# Reading side chains at a nanobody interface with a DUF433 protein

A tyrosine stood on a helix of the target, its aromatic ring and polar hydroxyl sharing the site with leucines and glutamates. The target was a DUF433 domain-containing protein from Candidatus Moduliflexota, possibly just one domain of it, and the binder was a 119-residue nanobody. Every structure and binding outcome here came from computation, not experiment.

Target sequence: MNTFHEIATEHPYIVKIAGICGGCPIIKTTRTPVQAIVEYYRLGLNAYEILTELSHITEAQLHDALSYFYDHKEEIEAGIEADHQVIRQHEHAQRQNTEGNASA

Starting nanobody: QVKLQESGGGLVQPGESLTLSCAVSVRSLSDYVLGWYRQAPGKQREMVASITRKDGANYLDSVKGRFTVSRDNTKNTVKLQMNSLKPEDTAIYYCNAAPFSPGRFYSYWGQGTQVTVSS

The two are predicted to dock like this:
Amino acid sequence: MNTFHEIATEHPYIVKIAGICGGCPIIKTTRTPVQAIVEYYRLGLNAYEILTELSHITEAQLHDALSYFYDHKEEIEAGIEADHQVIRQHEHAQRQNTEGNASA
Amino acid sequence: QVKLQESGGGLVQPGESLTLSCAVSVRSLSDYVLGWYRQAPGKQREMVASITRKDGANYLDSVKGRFTVSRDNTKNTVKLQMNSLKPEDTAIYYCNAAPFSPGRFYSYWGQGTQVTVSS
Repeated sequence: MNTFHEIATEHPYIVKIAGICGGCPIIKTTRTPVQAIVEYYRLGLNAYEILTELSHITEAQLHDALSYFYDHKEEIEAGIEADHQVIRQHEHAQRQNTEGNASA
Repeated sequence: QVKLQESGGGLVQPGESLTLSCAVSVRSLSDYVLGWYRQAPGKQREMVASITRKDGANYLDSVKGRFTVSRDNTKNTVKLQMNSLKPEDTAIYYCNAAPFSPGRFYSYWGQGTQVTVSS
């Protein structure tokens, strides 16, 4: 029997689940991390624009994620930095493959 | 892997215009939010303009009315038209492309192009 191990937070739509996003805060019933919402907002997008693209979340969930960020800035900033490091590692590996494929 | 290459920077006088261009190596540019950021020495990088998949444009308050972001999906380019340039617009300008995902966020950056507005 698999036990779903959801850890609630003080924000009704924000939970943590081991094995999803390394346990980072996510929007309940989804796998969308709070840190992802923050990054879309930092691109200058408003709530309407984000909800249009991420149609699986509600307005209440979106705003609760932003509220969680304001209560937990250091936690969310650390998660954003960790994601940036993963992206850097992926880009480095792809550059090596491209250079290794050069004929001649 | 998404590669971005900016061009069009240079030295101009106050009040003049520049057009920045960014070539984006993707199959479909329409899958991305595209943006322009800038960073002046000693300052944090700031969003200058962004354009959504449905051509919604957002601007830093200090550039509204002077800068216009646009994209050309046939040429896989995004442009920033910069009019009425001021010395405070002097910075390295970076192009950014971000797809939407229900999971992790990620985005891709160009190398930057220098814009200098003489005083």

Numbering runs sequentially along each chain, without an antibody scheme. The tyrosine was target Y40. In the starting model, F100 and F105 of the binder's CDR3 loop both rested against it, while CDR2 met target L43, G44, E49 and E53. Each mutant was made from, and compared with, the best design so far, called the reference. Substituted positions always belong to the binder.

## R to I at position 53, A to G at 98, S to G at 101

These three substitutions gave what was likely a far poorer binder than the reference. R53 had formed a salt bridge with target E53, A98 had grazed target L43, and the backbone of S101 had hydrogen-bonded to target Y40. The mutant could not be placed reliably on the target. Isoleucine cannot form a salt bridge, and glycines may have loosened CDR3, but these effects were not separated.

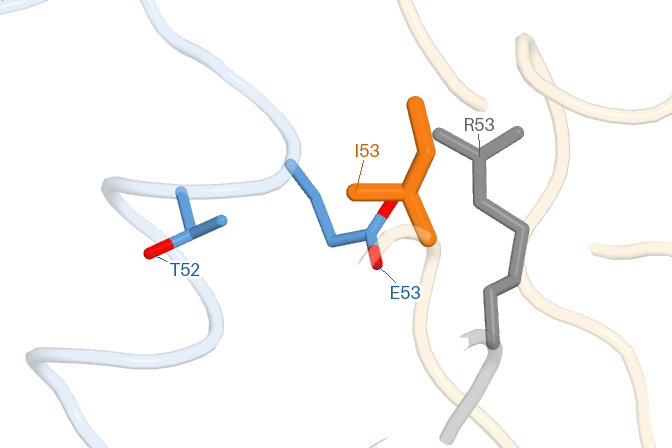
R to I at position 53 beside target T52 and E53, with the old side chain gray, the new one orange and target residues blue, as in all close-ups. Throughout, dashed lines are the polar contacts of just the one model drawn; the text follows the consensus of the predictions, so the two can differ.

## F to T at position 100

This mutant looked like a much worse binder than the reference in the predictions. F100 had lain against target Y40, L45, E53 and L54, and with threonine no dependable complex emerged. A small, polar side chain presumably could not cover this largely greasy patch.

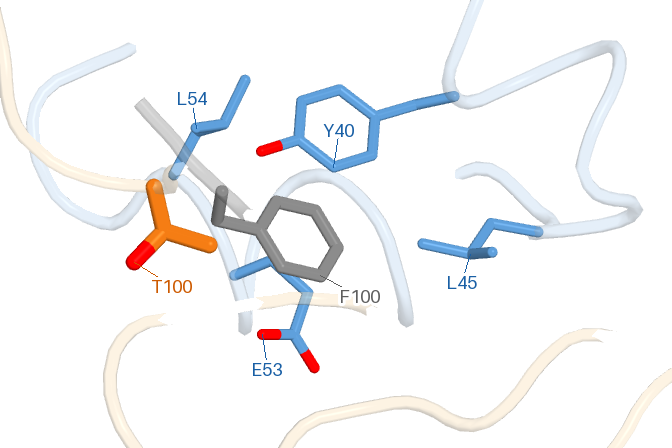
F to T at position 100, with target Y40, L45, E53 and L54.

## V to I at position 33, P to R at 99, F to Y at 105

With these substitutions, engagement with the target was likely severely impaired. V33 in CDR1 had touched target L43 and L45, P99 had only brushed Y40, and F105 had nestled among A36, E39, Y40 and L43. The mutant's placement was uncertain. An added methyl or hydroxyl can crowd a snug interface, though no single cause was isolated.

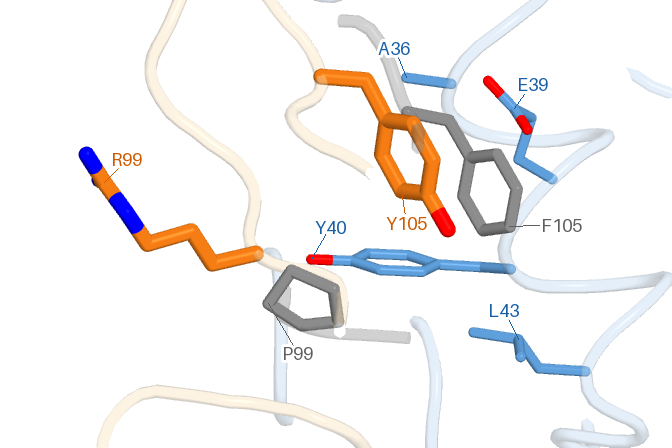
F to Y at position 105 and P to R at 99, with target A36, E39, Y40 and L43.

## G to D at position 56, N to H at 58, F to A at 105, S to E at 107

This set was likely highly detrimental to binding relative to the reference. G56 had skirted target E49, N58 had hydrogen-bonded to E49 and the G44 backbone, and S107 had lacked a steady partner. No trustworthy arrangement was found for the mutant. Losing the F105 ring and adding acids to face an acidic site were both plausible causes.

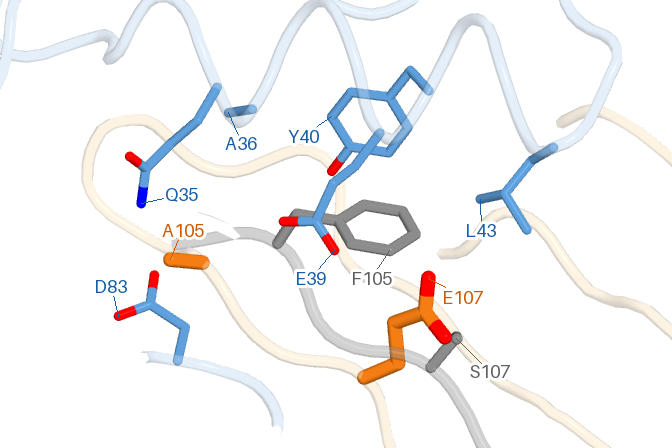
F to A at position 105 and S to E at 107, with target Q35, A36, E39, Y40, L43 and D83.

## K to E at position 54

Glutamate here likely made a far poorer binder than the reference. K54 in CDR2 had made only glancing contact with target T52, yet the mutant lacked a reliable binding position. That contact did not explain so large a loss. Repulsion from nearby target E53 was a possibility, at least in this version of the binder.

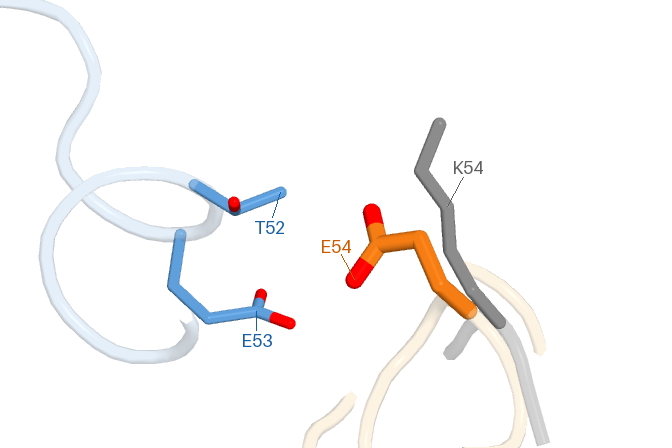
K to E at position 54, with target T52 and E53.

## N to H at position 58, P to R at 99

The double mutant looked like a better binder in the predictions and became the reference. H58 kept the asparagine's hydrogen bonds to target E49 and the G44 backbone, and also leaned against E49, as a polar ring can. R99, like the proline, scarcely reached Y40. Binder F100 traded target L45 and E53 for T32, P33 and A36, while V33 lost L45.

Neither substitution could be credited alone. Both had appeared in earlier losing mutants, which suggested that their companions had caused those losses.

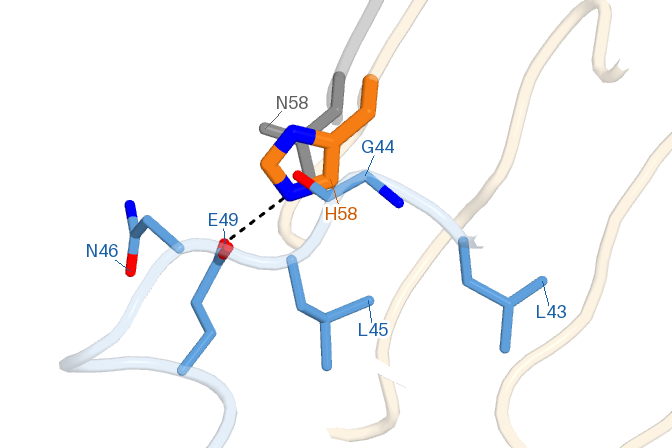
N to H at position 58, with target L43, G44, L45, N46 and E49.

## F to V at position 105

With valine here, engagement was likely greatly impaired. F105 had covered target A36, E39 and Y40, and without it the complex could not be modelled with confidence. Valine is hydrophobic too, so the ring's reach and flat shape probably mattered. The earlier tyrosine and alanine mutants were consistent with a close fit for phenylalanine, although both had carried other changes.

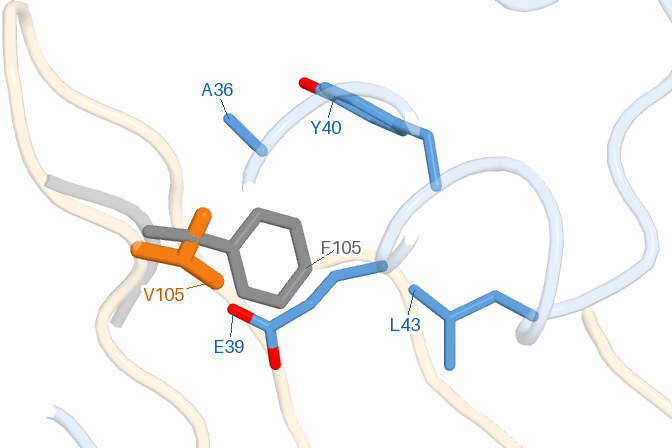
F to V at position 105, with target A36, E39, Y40 and L43.

## Y to W at position 106

This substitution was likely beneficial for binding, and it was carried into the reference. Both the old and the new ring rested on target I87. The larger indole may have covered that hydrophobic side chain better, but no new partner appeared to explain the gain.

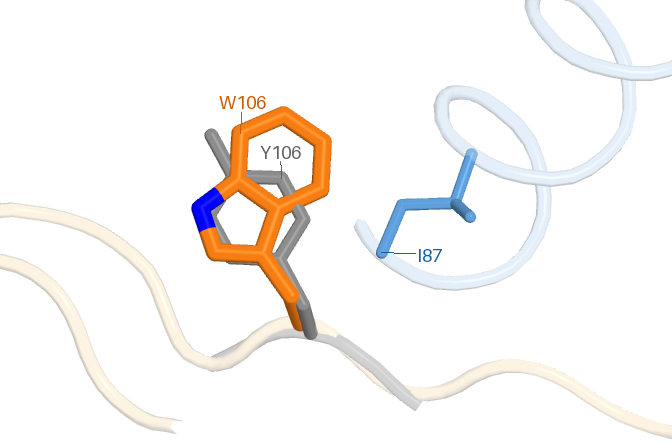
Y to W at position 106, with target I87.

## Y to E at position 108

The result was likely a far poorer binder than the reference. Y108 had lain against target I87 and E91. Glutamate gave up that packing and put a negative charge near E91, probably a double penalty. A new hydrogen bond from the binder's F100 backbone to target Y40 did not compensate.

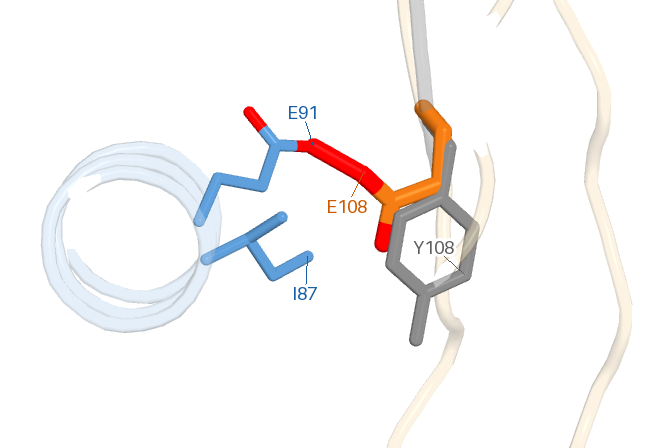
Y to E at position 108, with target I87 and E91.

## G to N at position 56, A to L at 98, F to W at 100

This mutant looked like a better binder in the predictions and replaced the reference. N56 hydrogen-bonded to target E49, which glycine had hardly reached. L98 extended to target E39, Y40 and L43, where alanine had only grazed L43. W100 kept T32 and L54, gained H56, and exchanged packing against P33, A36 and Y40 for a backbone hydrogen bond to Y40.

The whole binder also shifted. Its M47 met target R42 and its S107 hydrogen-bonded to E39, while V33, K54 and G103 lost contacts with target L43, T52 and R31, respectively. Fuller packing and the added hydrogen bonds plausibly helped, but the credit belonged to the group.

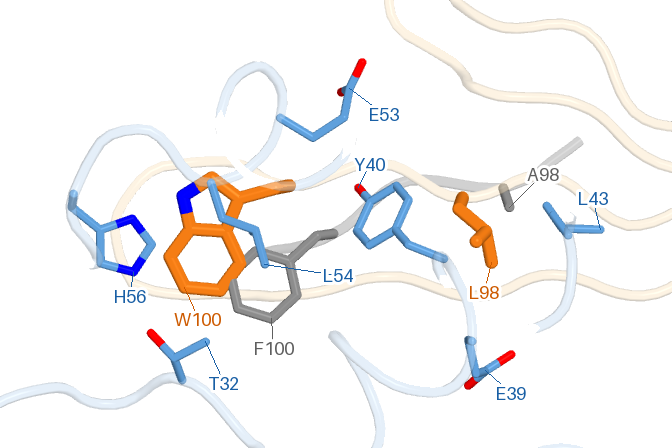
F to W at position 100 and A to L at 98, with target T32, E39, Y40, L43, E53, L54 and H56.

## S to F at position 50, S to H at 107

With this pair, engagement was likely badly impaired. S50 had sat against target L43 and hydrogen-bonded to its backbone, while S107 had bonded to E39. The mutant found no convincing placement. Either ring may have been too bulky for a space that suited serine, and phenylalanine also lacks the hydroxyl.

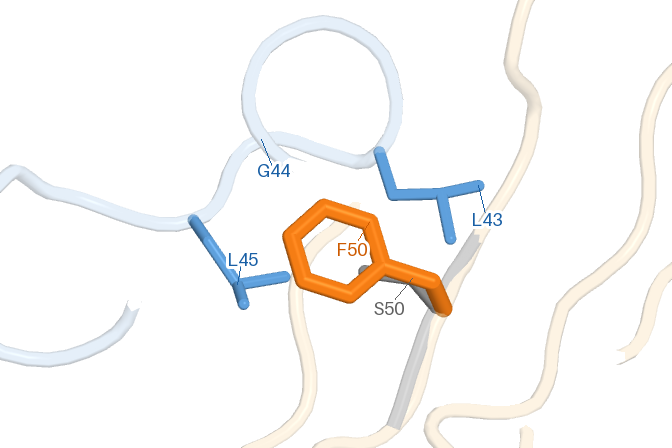
S to F at position 50, laid onto the earlier design's pose, with target L43, G44 and L45.

## K to E at position 54, P to D at 102, G to D at 103, W to Y at 106

Together these were likely beneficial for binding, and all four entered the reference. E54 replaced a faint contact with target T52 by a like-charge approach to E53. Position 103 only brushed target R31 before and after, and positions 102 and 106 had no steady partner with either residue. Elsewhere, the binder's framework R45 gained packing against target H84.

These contacts did little to explain the gain. Notably, K to E at position 54 had been very costly earlier, so its effect apparently depended on the surrounding sequence or pose.

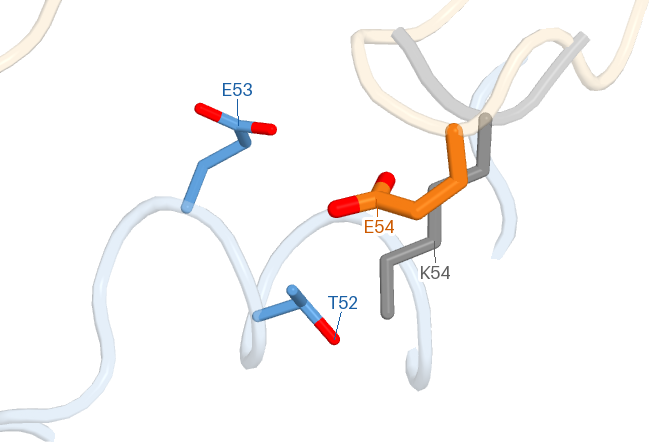
K to E at position 54, with target T52 and E53.

## S to N at position 50

Asparagine here likely made a far poorer binder than the reference. It kept the hydrogen bond to the target L43 backbone but lost serine's packing against that residue. Binder W100 gained target P33, but V33 lost L45, and binder R45 lost its salt bridge to E81 and hydrogen bond to H84. As with phenylalanine, extra bulk may have disturbed how the binder sat.

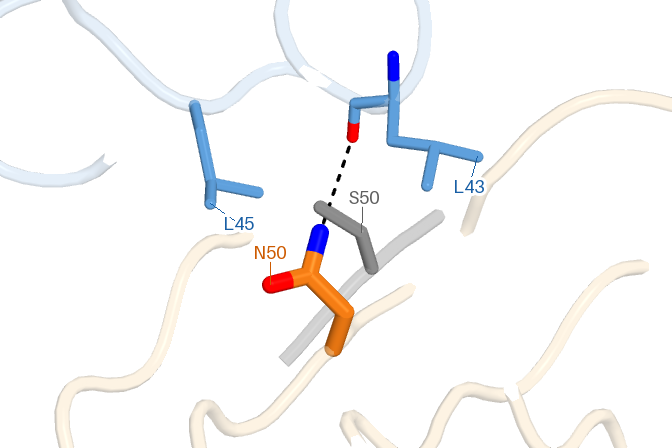
S to N at position 50, with target L43 and L45.

## R to V at position 53, L to I at 98, W to H at 100, S to F at 107

This mutant looked like a much worse binder in the predictions. V53 still touched target E53 but had no salt bridge. I98 kept Y40 and L43 while losing E39, and H100 kept L54 and H56 while losing T32 and the backbone bond to Y40. F107 lay against target E39 and H84 in place of serine's hydrogen bond to E39. The binder shifted, and its R45 lost target E81 and H84. Any of these losses could have contributed.

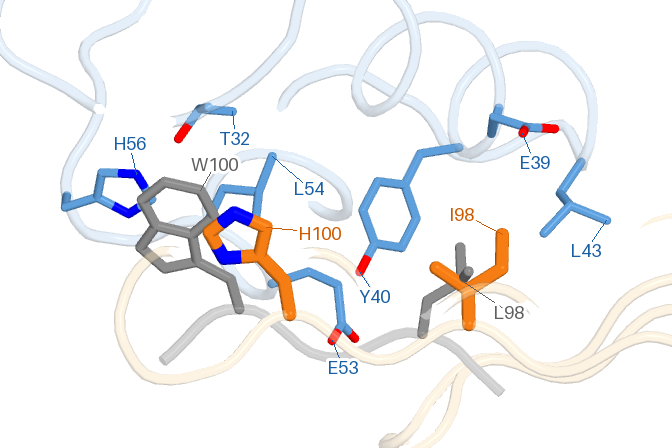
W to H at position 100 and L to I at 98, with target T32, E39, Y40, L43, E53, L54 and H56.

## E to K at position 54

With lysine restored, engagement was likely preserved, and the reference stayed unchanged. The like-charge approach to target E53 gave way to a light touch on T52, while binder R45 lost its packing against H84. The earlier four-substitution gain therefore probably owed little to E54, and the charge here seemed to matter little in this background.

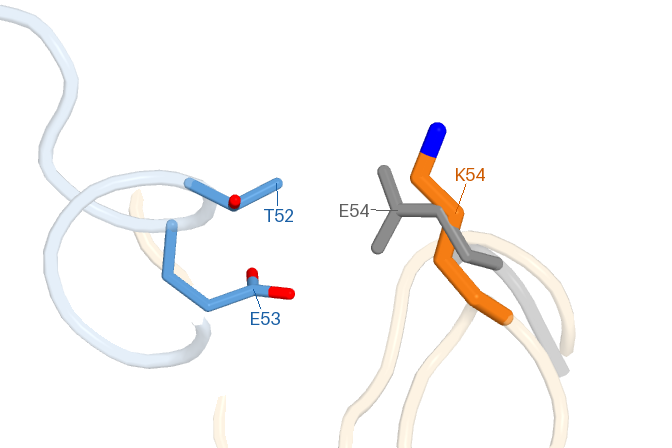
E to K at position 54, with target T52 and E53.

## G to D at position 35, S to D at 50, N to D at 96

These aspartates were likely highly detrimental to binding. G35 and N96 had sat at the fringe of target L43, and S50 had both touched it and bonded to its backbone. No reliable complex was obtained. Clustering negative charges around a leucine would probably bury them without partners, and position 50 had again received something larger than serine.

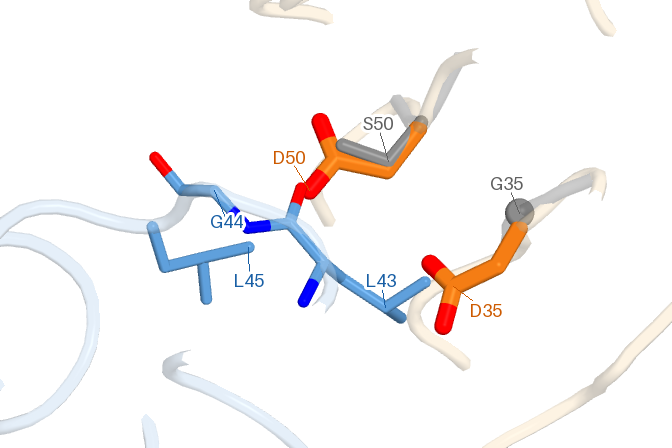
S to D at position 50 and G to D at 35, laid onto the earlier design's pose, with target L43, G44 and L45.

## The best design and what the target favored

The best design was the mutant that had introduced D102 and D103. It was predicted to bind far better than the start, with a confidently modelled interface. Its differences from the start were E54, N56, H58, L98, R99, W100, D102 and D103.

Final nanobody: QVKLQESGGGLVQPGESLTLSCAVSVRSLSDYVLGWYRQAPGKQREMVASITREDNAHYLDSVKGRFTVSRDNTKNTVKLQMNSLKPEDTAIYYCNALRWSDDRFYSYWGQGTQVTVSS

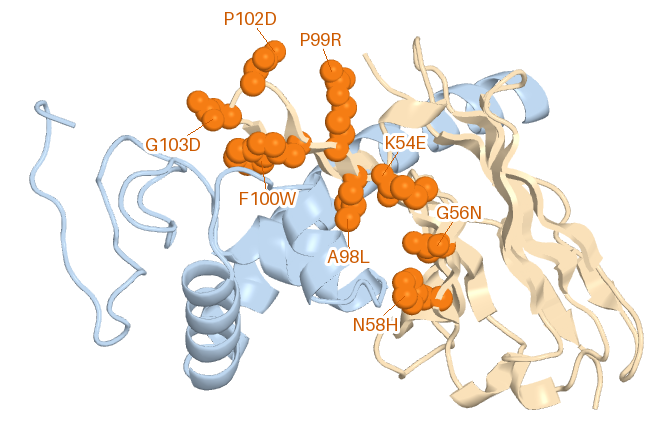
The whole final complex, with the target pale blue, the binder pale orange and side chains that differ from the start as orange spheres.

The predictions favored hydrophobic cover around target Y40 and its neighbors: a large aromatic at binder position 100, phenylalanine at 105 and, on the evidence of grouped substitutions, leucine at 98. They favored a small serine at 50, tucked against target L43 and bonded to its backbone.

Around this core, the preferred models met the target's glutamates with hydrogen-bond donors or positive charge. Binder N56 and H58 paired with E49, S107 with E39, R53 with E53, and framework R45 with E81, although none of these pairings was tested alone.

The predictions disfavored shrinking the rings at 100 or 105, enlarging the residue at 50, and placing acids around target L43 or at position 108 near target E91. Added acids were tolerated at the loosely engaged positions 102 and 103, and at 54 only in the later background.